Worked Problems on a Charged Strand Edge: Designing a Binder for FliL

The target is the flagellar protein FliL from Sphingomonas, and the site poses a mixed chemical problem. One of its strands offers backbone groups that another strand can pair with, and greasy side chains that prefer to be buried. Around them sit arginines and glutamates, so a charge that suits one spot can be repelled a short distance away. A binder has to satisfy all of this at once. Every structure and outcome below is a computed prediction, and none has been tested at the bench.

Target, FliL: MRRSLLRALLPLVLVAADRGADIRGYITDRPIVYVDPIELPLFEGGTISGRMRVRLALQASDSNGALRLYQQRPEARSALLIALIDFDRAECGPLAPINAERMSGVLNRAMQRTGMSDARQVLILEVTSEPI

Starting binder, 92 residues: DKEEREKLREKKDERKEELIEKVEEKGKLSAEEIKELVEEVFSEDEELEIISLEVEDKDGSGLLFNIHLDLRLKDGKVPFPNTYFQLFIPEN

Modelled complex:
Amino acid sequence: MRRSLLRALLPLVLVAADRGADIRGYITDRPIVYVDPIELPLFEGGTISGRMRVRLALQASDSNGALRLYQQRPEARSALLIALIDFDRAECGPLAPINAERMSGVLNRAMQRTGMSDARQVLILEVTSEPI
Amino acid sequence: DKEEREKLREKKDERKEELIEKVEEKGKLSAEEIKELVEEVFSEDEELEIISLEVEDKDGSGLLFNIHLDLRLKDGKVPFPNTYFQLFIPEN
């Protein structure tokens, strides 16, 4: 009985990744580390014409890895921000759909380049772009 | 302008939570079934309009869906935002 209730709750946690568990991430079987949201301007012809908001998380290799990643959150966010700035300039505009597949690749490569091997995957919890 | 964007964001978040609840109830779904569910859930809010919707089974296993959803407020003046999110399903 009690094991059945726990199994029923597992889909809830994974499906609702943006419902926010403990920001430290090491307390659960889901070693996720949340990144503070990133907002960037969108450009068209050198003029700011929109806004992009990106909500991200890092999937850690294990609970100890999540703890180490949590301590490195500012550095991780900086790397992701730099990658998003480059992505934004090259591939984004208020009239163009967000290429989420390219964004995911860029963000994952950026984390790999940091040497933070505890970060297995960057999860895109949500990205929204809108014109001003 | 800011008020309109915040209202749209709040409504989107409410519908996203409802979507998650329904996915939990229904269990494993195909990309087409996820698309139908998104249409159903987001259409429940009479103030929202779905401009476009695409759903992809990105890892091929039914465990990760990429959802591209463009929404606006029907009476809104703010041009619609382009929205992307991932829906993660637990592994078996």
């Amino acid at each position: 009985m009690r094991r059945s209730l726990l199994r029923a709750l597992l889909p809830l946690v994974l499906v609702a990744a943006d419902r926010g568990a403990d920001i430290r991430g090491y307390i659960t079987d889901r070693p996720i580390v949340y990144v503070d949201p990133i907002e960037l301007p969108l450009f068209e012809g050198g003029t700011i014409s929109g806004r992009m908001r990106v909500r991200l998380a890092l999937q850690a290799s294990d609970s100890n890895g999540a703890l180490r990643l949590y301590q490195q959150r500012p550095e991780a966010r900086s790397a992701l921000l730099i990658a998003l700035i480059d992505f934004d300039r090259a591939e984004c505009g208020p009239l163009a759909p967000i290429n989420a597949e390219r964004m995911s690749g860029v963000l994952n490569r950026a984390m790999q380049r940091t040497g933070m091997s505890d970060a297995r995957q960057v999860l895109i919890l949500e990205v929204t772009s809108e014109p001003i | 302008d800011k008020e309109e964007r915040e209202k749209l964001r709040e409504k989107k978040d409410e519908r996203k939570e409802e979507l998650i609840e329904k996915v939990e109830e229904k269990g494993k779904l195909s990309a087409e079934e996820i698309k139908e569910l998104v249409e159903e859930v987001f259409s429940e809010d009479e103030e929202l309009e779905i401009i476009s919707l695409e759903v992809e089974d990105k890892d091929g296993s039914g465990l990760l869906f990429n959802i591209h959803l463009d929404l606006r407020l029907k009476d809104g003046k703010v041009p619609f935002p382009n929205t992307y999110f991932q829906l993660f399903i637990p592994e078996n």

In the starting model, the binder's third strand runs along the target strand that contains L123 to S129. Binder residues Y84 and N82 make backbone hydrogen bonds there, to target V127 and S129. The binder's first helix lies across the charged part of the site, where K12 forms a salt bridge with target E126 and the side chain of K16 hydrogen-bonds to the backbone of target L125. In each problem, "the reference" is the best-predicted design so far, and a variant replaces it only if its predicted binding is better.

1. What's the verdict on Y84V? In the starting design, Y84 sits mid-strand on the binder, packing against target A100, I124 and V127 while its backbone bonds to V127. Favourable: predicted binding improves, and V84 enters the reference. The backbone bond to V127 stays, the side chain now packs on target I98, and binder P90 gains contact with target T28. A likely reason is that a small, wholly nonpolar side chain suits this greasy patch better than a large one carrying a hydroxyl.

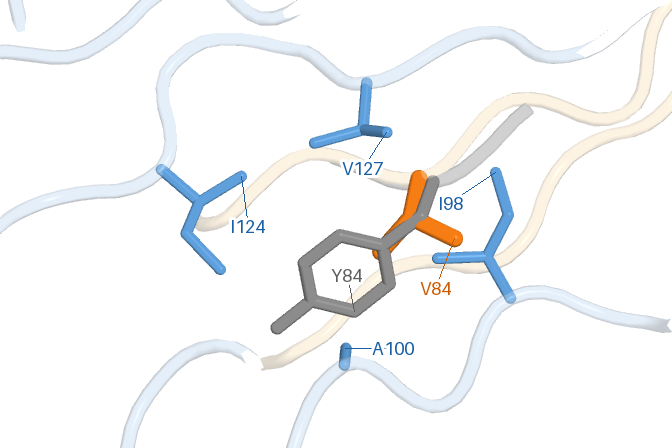
Close-up of Y84V, with the old side chain in gray, the new one in orange and target residues I98, A100, I124 and V127 in blue. Here and below, any dashes link polar atoms that lie close in one sampled model; the text follows the consensus of the predictions, so the two can differ.

2. Say whether R5Y raises predicted binding. R5 is on the binder's first helix, uncomfortably near target R51 but also in a salt bridge with target E130. It doesn't; it lowers it, so R5 stays. Y5 still packs against E130, and binder R9 picks up a salt bridge to that same glutamate. Tyrosine removes the repulsion from R51, but it also gives up a positive charge beside an acid, and that loss probably matters more.

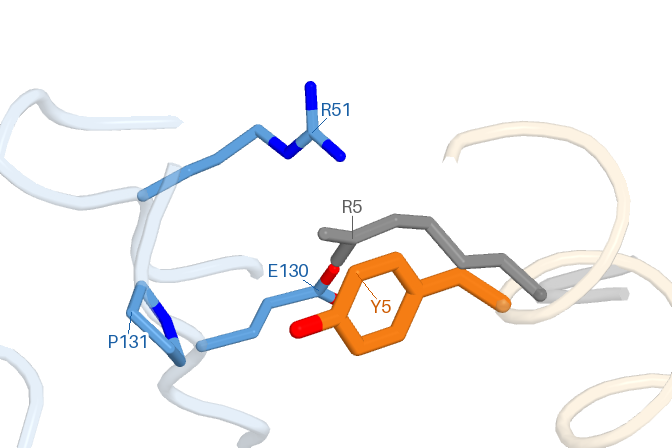
Close-up of R5Y, with target residues R51, E130 and P131.

3. Is the L87Y variant an improvement over the reference in predicted binding? L87 lies on the binder's third strand and makes only light contact with target Y26 and I27. No, it's a large step backward, and L87 is kept. The model no longer settles on a reliable placement for the binder, so no new contacts can be read. Tyrosine is bulkier than leucine and brings a polar hydroxyl to a greasy spot, which may be more than the strand can accommodate.

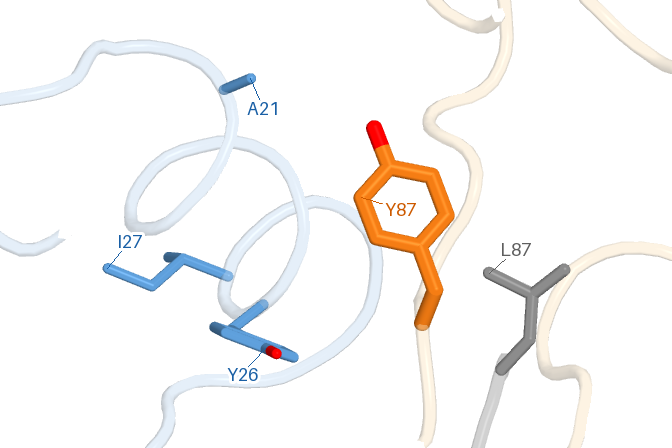
Close-up of L87Y, with target residues A21, Y26 and I27.

4. If K12E were the only difference from the reference, would predicted binding remain the same? K12, on the first helix, holds a salt bridge with target E126. No, it would decrease, and by a wide margin; K12 remains. The binder's position becomes too uncertain to interpret. The likely chemistry is simple: a favourable pairing of opposite charges is replaced by two glutamates facing each other.

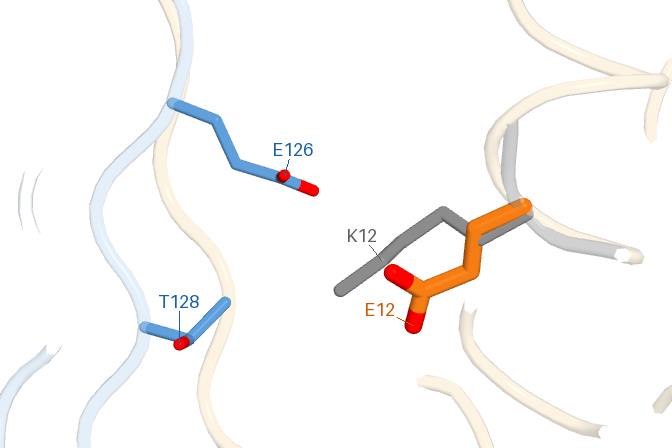
Close-up of K12E, with the variant laid onto the earlier design's pose and target residues E126 and T128 shown.

5. If you have time, could you check for me whether F88E gives the target a stronger predicted partner than the reference? F88, near the end of the third strand, packs on target Y26, T28, Q59 and L123, and its backbone bonds to I27. No, an equivalent one, so the reference stands. E88 keeps the backbone bond to I27 and exchanges the greasy packing for side-chain hydrogen bonds to T28 and Q59. The new polar contacts plausibly offset the lost aromatic ones.

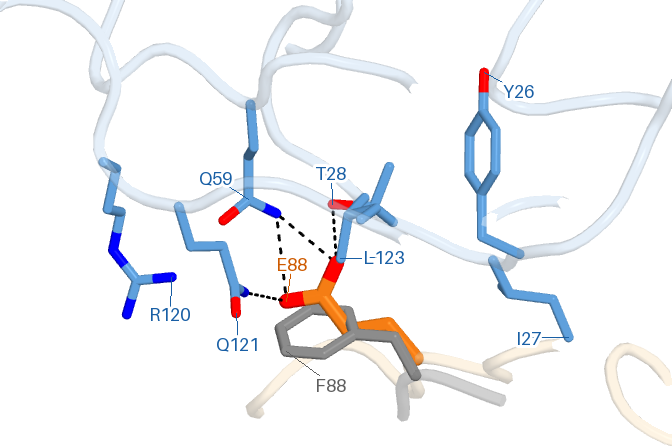
Close-up of F88E, with target residues Y26, I27, T28, Q59, R120, Q121 and L123.

6. Does F88P weaken the predicted interaction between the binder and the target? The old residue is the same F88, with its broad packing and its backbone bond to I27. No, the interaction tightens, and P88 joins V84 in the reference. P88 packs only on target L123, and the bond to I27 is gone, as is the packing of binder P79 on target P131. Elsewhere, binder E91 forms a salt bridge with target R30, though it also sits near the like-charged D29, and the side chain of binder N82 bonds to the backbone of target A96. These new polar contacts may account for the gain, but the model does not separate them from the effect of proline itself.

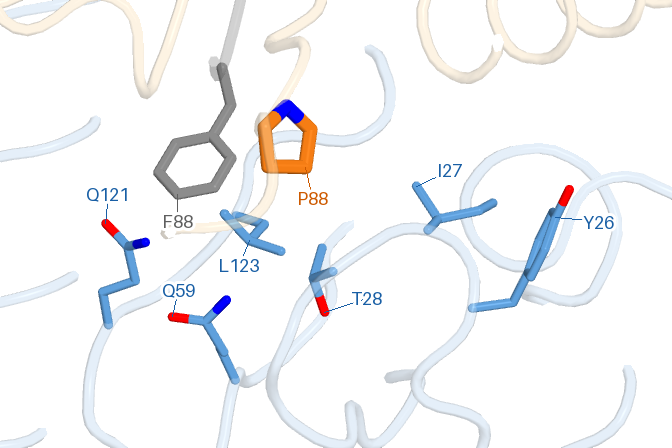
Close-up of F88P, with target residues Y26, I27, T28, Q59, Q121 and L123.

7. What's the verdict on I89M? I89 follows the third strand, in a loop, and has no lasting contact with the target. Favourable: predicted binding improves by a large step, and M89 is carried forward. M89 itself merely grazes target T28. The larger changes are on the helix, where binder I20 now packs on target Y26 and the side chain of E24 bonds to the backbone of I27. Against that, P90 loses its packing on I27 and T28, and binder D59 comes near the like-charged E101. The helix contacts may contribute, but they do not clearly explain so large a gain.

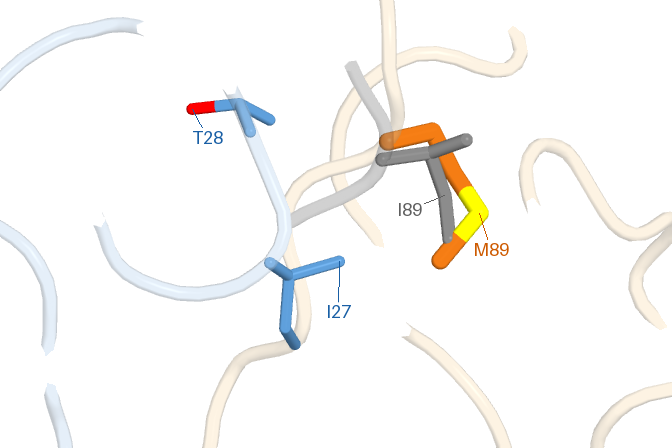
Close-up of I89M, with target residues I27 and T28.

8. Say whether K12E raises predicted binding now that the reference carries V84, P88 and M89. K12 still forms its salt bridge with target E126. It doesn't; it lowers it, and lysine is kept again. This time the pose can be read: E12 sits close to E126 with the same charge, and binder T83 no longer packs on that residue. Binder D13 gains a salt bridge with target R55, but this evidently does not make up for the repulsion at E126.

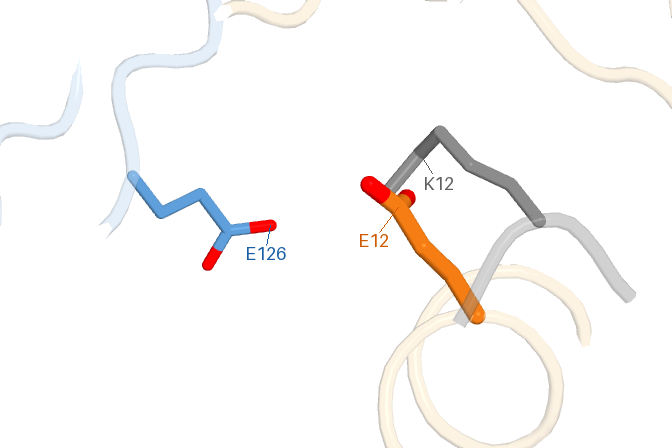
Close-up of K12E in the later reference, with target residue E126.

9. Is the K16E variant an improvement over the reference in predicted binding? K16, one helical turn beyond K12, bridges to target E126 and bonds through its side chain to the backbone of L125, despite having R55 nearby. No, it's a step far backward, so K16 stays. E16 finds a new salt bridge with target R24, and binder I20 and E21 move onto I23 and R24. The helix's earlier contacts with Y26 and I27 disappear. Reversing the charge probably costs the attraction to E126, and one new salt bridge does not repay it.

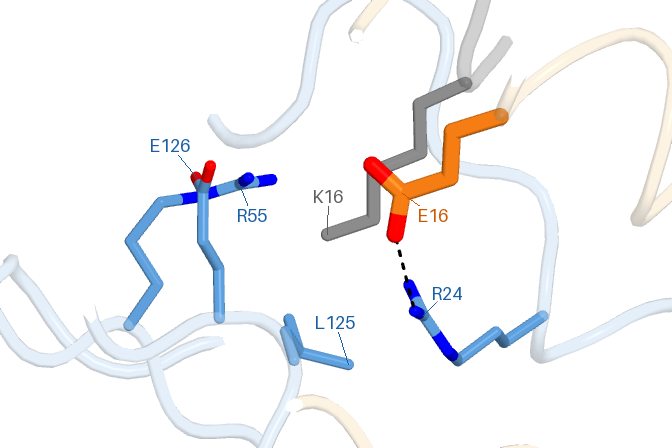
Close-up of K16E, with target residues R24, R55, L125 and E126.

10. If D13S were the only difference from the reference, would predicted binding remain the same? D13 sits on the first helix, near target E126, and both are negative. Yes, it would remain the same, and the reference is unchanged. S13 makes no lasting contact. Removing the like charge brings no visible benefit, which suggests that the repulsion at this position is weak.

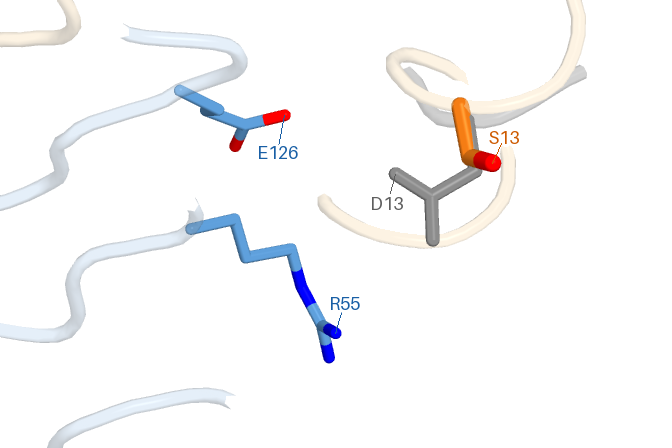
Close-up of D13S, with target residues R55 and E126.

11. If you have time, could you check for me whether Q86R gives the target a stronger predicted partner than the reference? Q86, on the third strand, packs on target I124 and bonds to its backbone through both its own backbone and its side chain. No, a weaker one, and Q86 stays. R86 gains a salt bridge with target E101 and still packs on I124, but the whole pose shifts. Its backbone now pairs with L125, K16 loses its bond to L125, and I20 leaves Y26. The added charge pairing is probably worth less than the contacts disturbed by the shift.

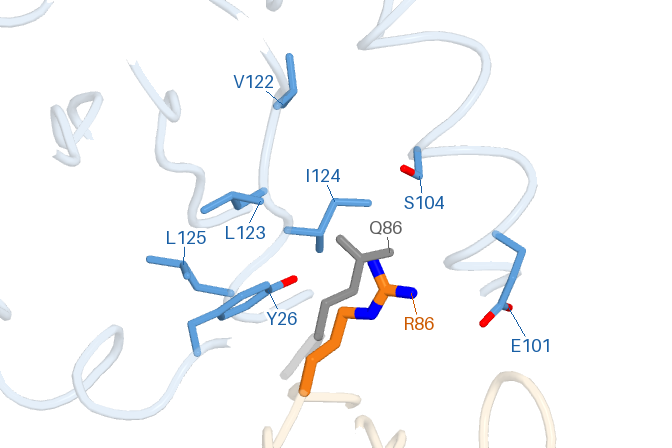
Close-up of Q86R, with target residues Y26, E101, S104, V122, L123, I124 and L125.

12. Does P90V weaken the predicted interaction between the binder and the target? P90 is in the loop after the third strand and only brushes target T28. Yes, it weakens the interaction, so P90 is retained. V90 does pack on target I27, yet the side chain of binder E24 loses its bond to that residue's backbone. The greasy contact gained may simply be worth less than the polar one lost.

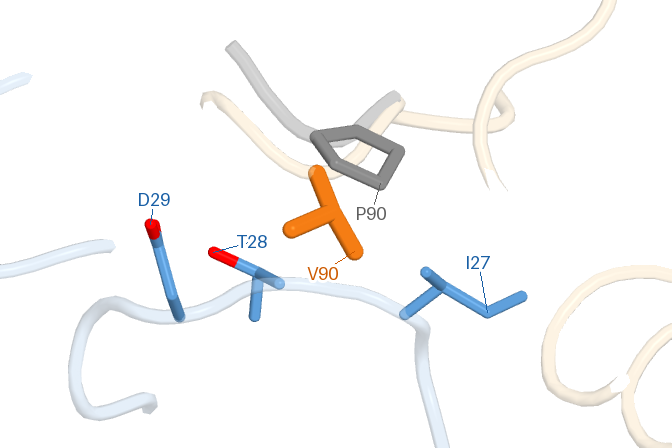
Close-up of P90V, with target residues I27, T28 and D29.

13. What's the verdict on Q86N? The reference still has Q86 bonded twice to the backbone of target I124 and packed against its side chain. Unfavourable, with much weaker predicted binding; glutamine stays. The model finds no dependable arrangement for this variant. Asparagine carries the same amide group on a shorter side chain, so it may not reach what glutamine reaches.

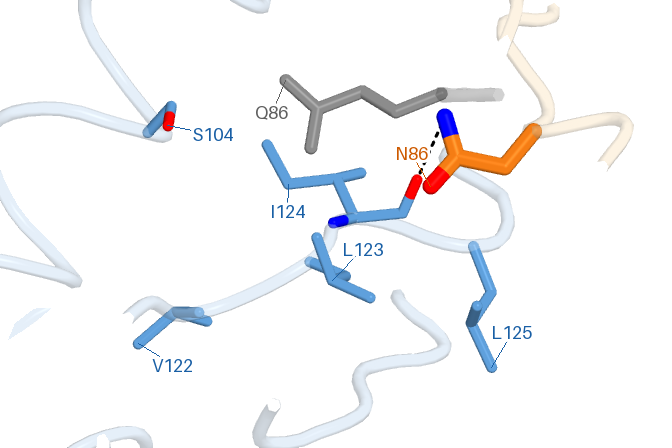
Close-up of Q86N, with target residues S104, V122, L123, I124 and L125.

14. Say whether V84F raises predicted binding. V84 packs on target I98, with its backbone bonded to V127. It doesn't; it lowers it, and V84 holds its place. F84 keeps the backbone bond and packs on A100, I124 and V127, the same three residues that tyrosine touched in the starting design. Meanwhile, E24 loses its bond to the I27 backbone and binder N66 its packing on A100. Since phenylalanine has no hydroxyl, the size of the ring looks like at least part of the problem here.

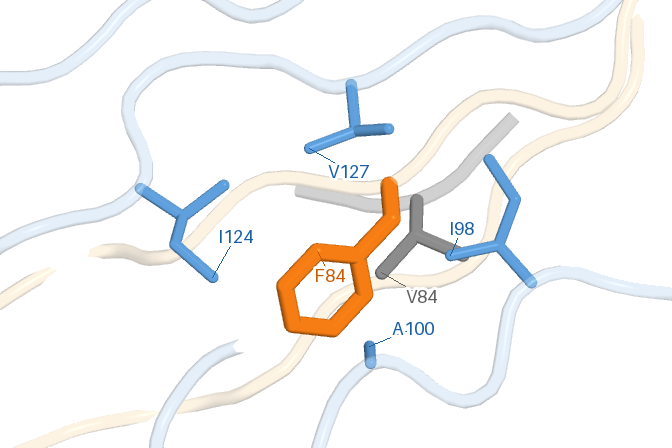
Close-up of V84F, with target residues I98, A100, I124 and V127.

15. Is the P81N variant an improvement over the reference in predicted binding? P81, in the loop leading into the third strand, lightly touches target S129 and E130. No, it's on par, so P81 stays. N81 makes equally slight contact, now with T128 and S129. With so little touching before or after, a flat result is unsurprising.

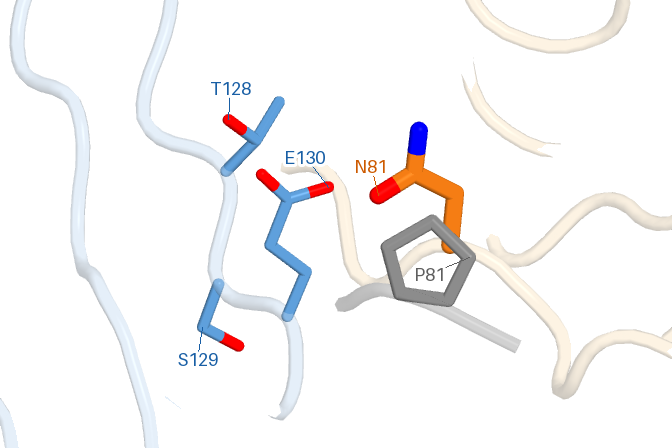
Close-up of P81N, with target residues T128, S129 and E130.

16. If N82G were the only difference from the reference, would predicted binding remain the same? N82 opens the third strand, packing on target I98 and pairing through its backbone with S129. No, it would decrease sharply, and N82 is kept. No trustworthy pose emerges. Glycine has no side chain to pack on I98, and its flexibility may also make the start of the strand less orderly.

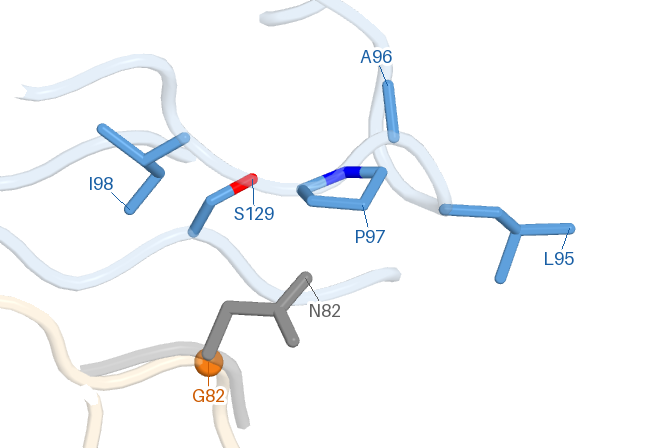
Close-up of N82G, with the variant laid onto the earlier design's pose and target residues L95, A96, P97, I98 and S129 shown.

17. If you have time, could you check for me whether V78A gives the target a stronger predicted partner than the reference? V78 is in the loop before the third strand and has no lasting contact with the target. Yes, a stronger partner, and A78 is adopted. A78 does not touch the target either, and no other contact changes noticeably. The contacts therefore leave this gain unexplained.

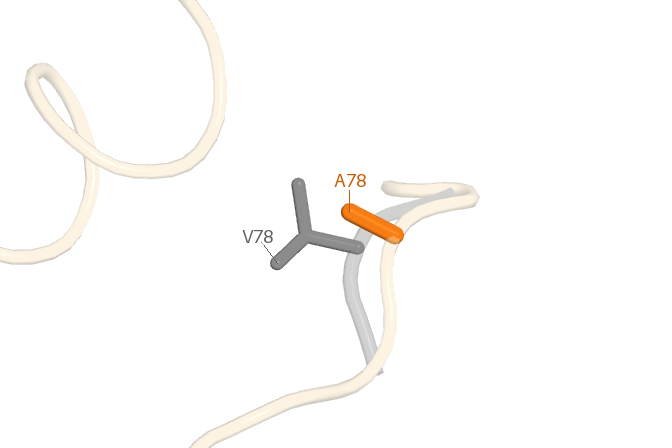
Close-up of V78A, where no target residue is close enough to be drawn.

The best-predicted design overall combines Y84V, F88P, I89M and V78A, and its predicted binding is far better than that of the starting binder.

Final binder: DKEEREKLREKKDERKEELIEKVEEKGKLSAEEIKELVEEVFSEDEELEIISLEVEDKDGSGLLFNIHLDLRLKDGKAPFPNTVFQLPMPEN

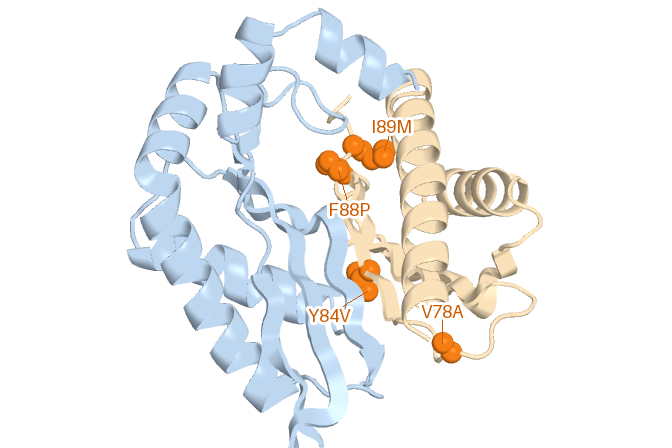
The whole final complex, with the target in pale blue, the binder in pale orange and the side chains that differ from the start as orange spheres.

What does this target want from a binder? The predictions favor a strand that pairs with the target's own, backbone to backbone, at V127, S129 and I124, through binder positions 84, 82 and 86. At 84 they favor a compact greasy side chain: valine does better than tyrosine or phenylalanine, although both rings touch more of the target. At 86 they favor glutamine, since asparagine and arginine both do worse. At 82 asparagine is preferred to glycine, and at 87 leucine is preferred to tyrosine.

On the helix, the predictions favor positive charge facing target E126. Lysine at 12 and 16 is preferred to glutamate, and the penalty at 12 appears in two different references. Arginine at 5 is preferred to tyrosine, probably for its pairing with E130. Position 13 seems tolerant, with serine as good as aspartate.

Toward the end of the strand, proline is favored at 88, while phenylalanine and glutamate are about equal there, so neither broad packing nor the backbone bond to I27 seems essential at that position. Methionine at 89 and alanine at 78 are favored for reasons the contacts do not settle, and proline at 90 is preferred to valine.

The things to avoid, on these predictions, are acids facing E126, large rings at 84 or 87, and any new contact that pulls the strand or helix out of place. A salt bridge gained at one spot, as with Q86R or K16E, can accompany a loss overall.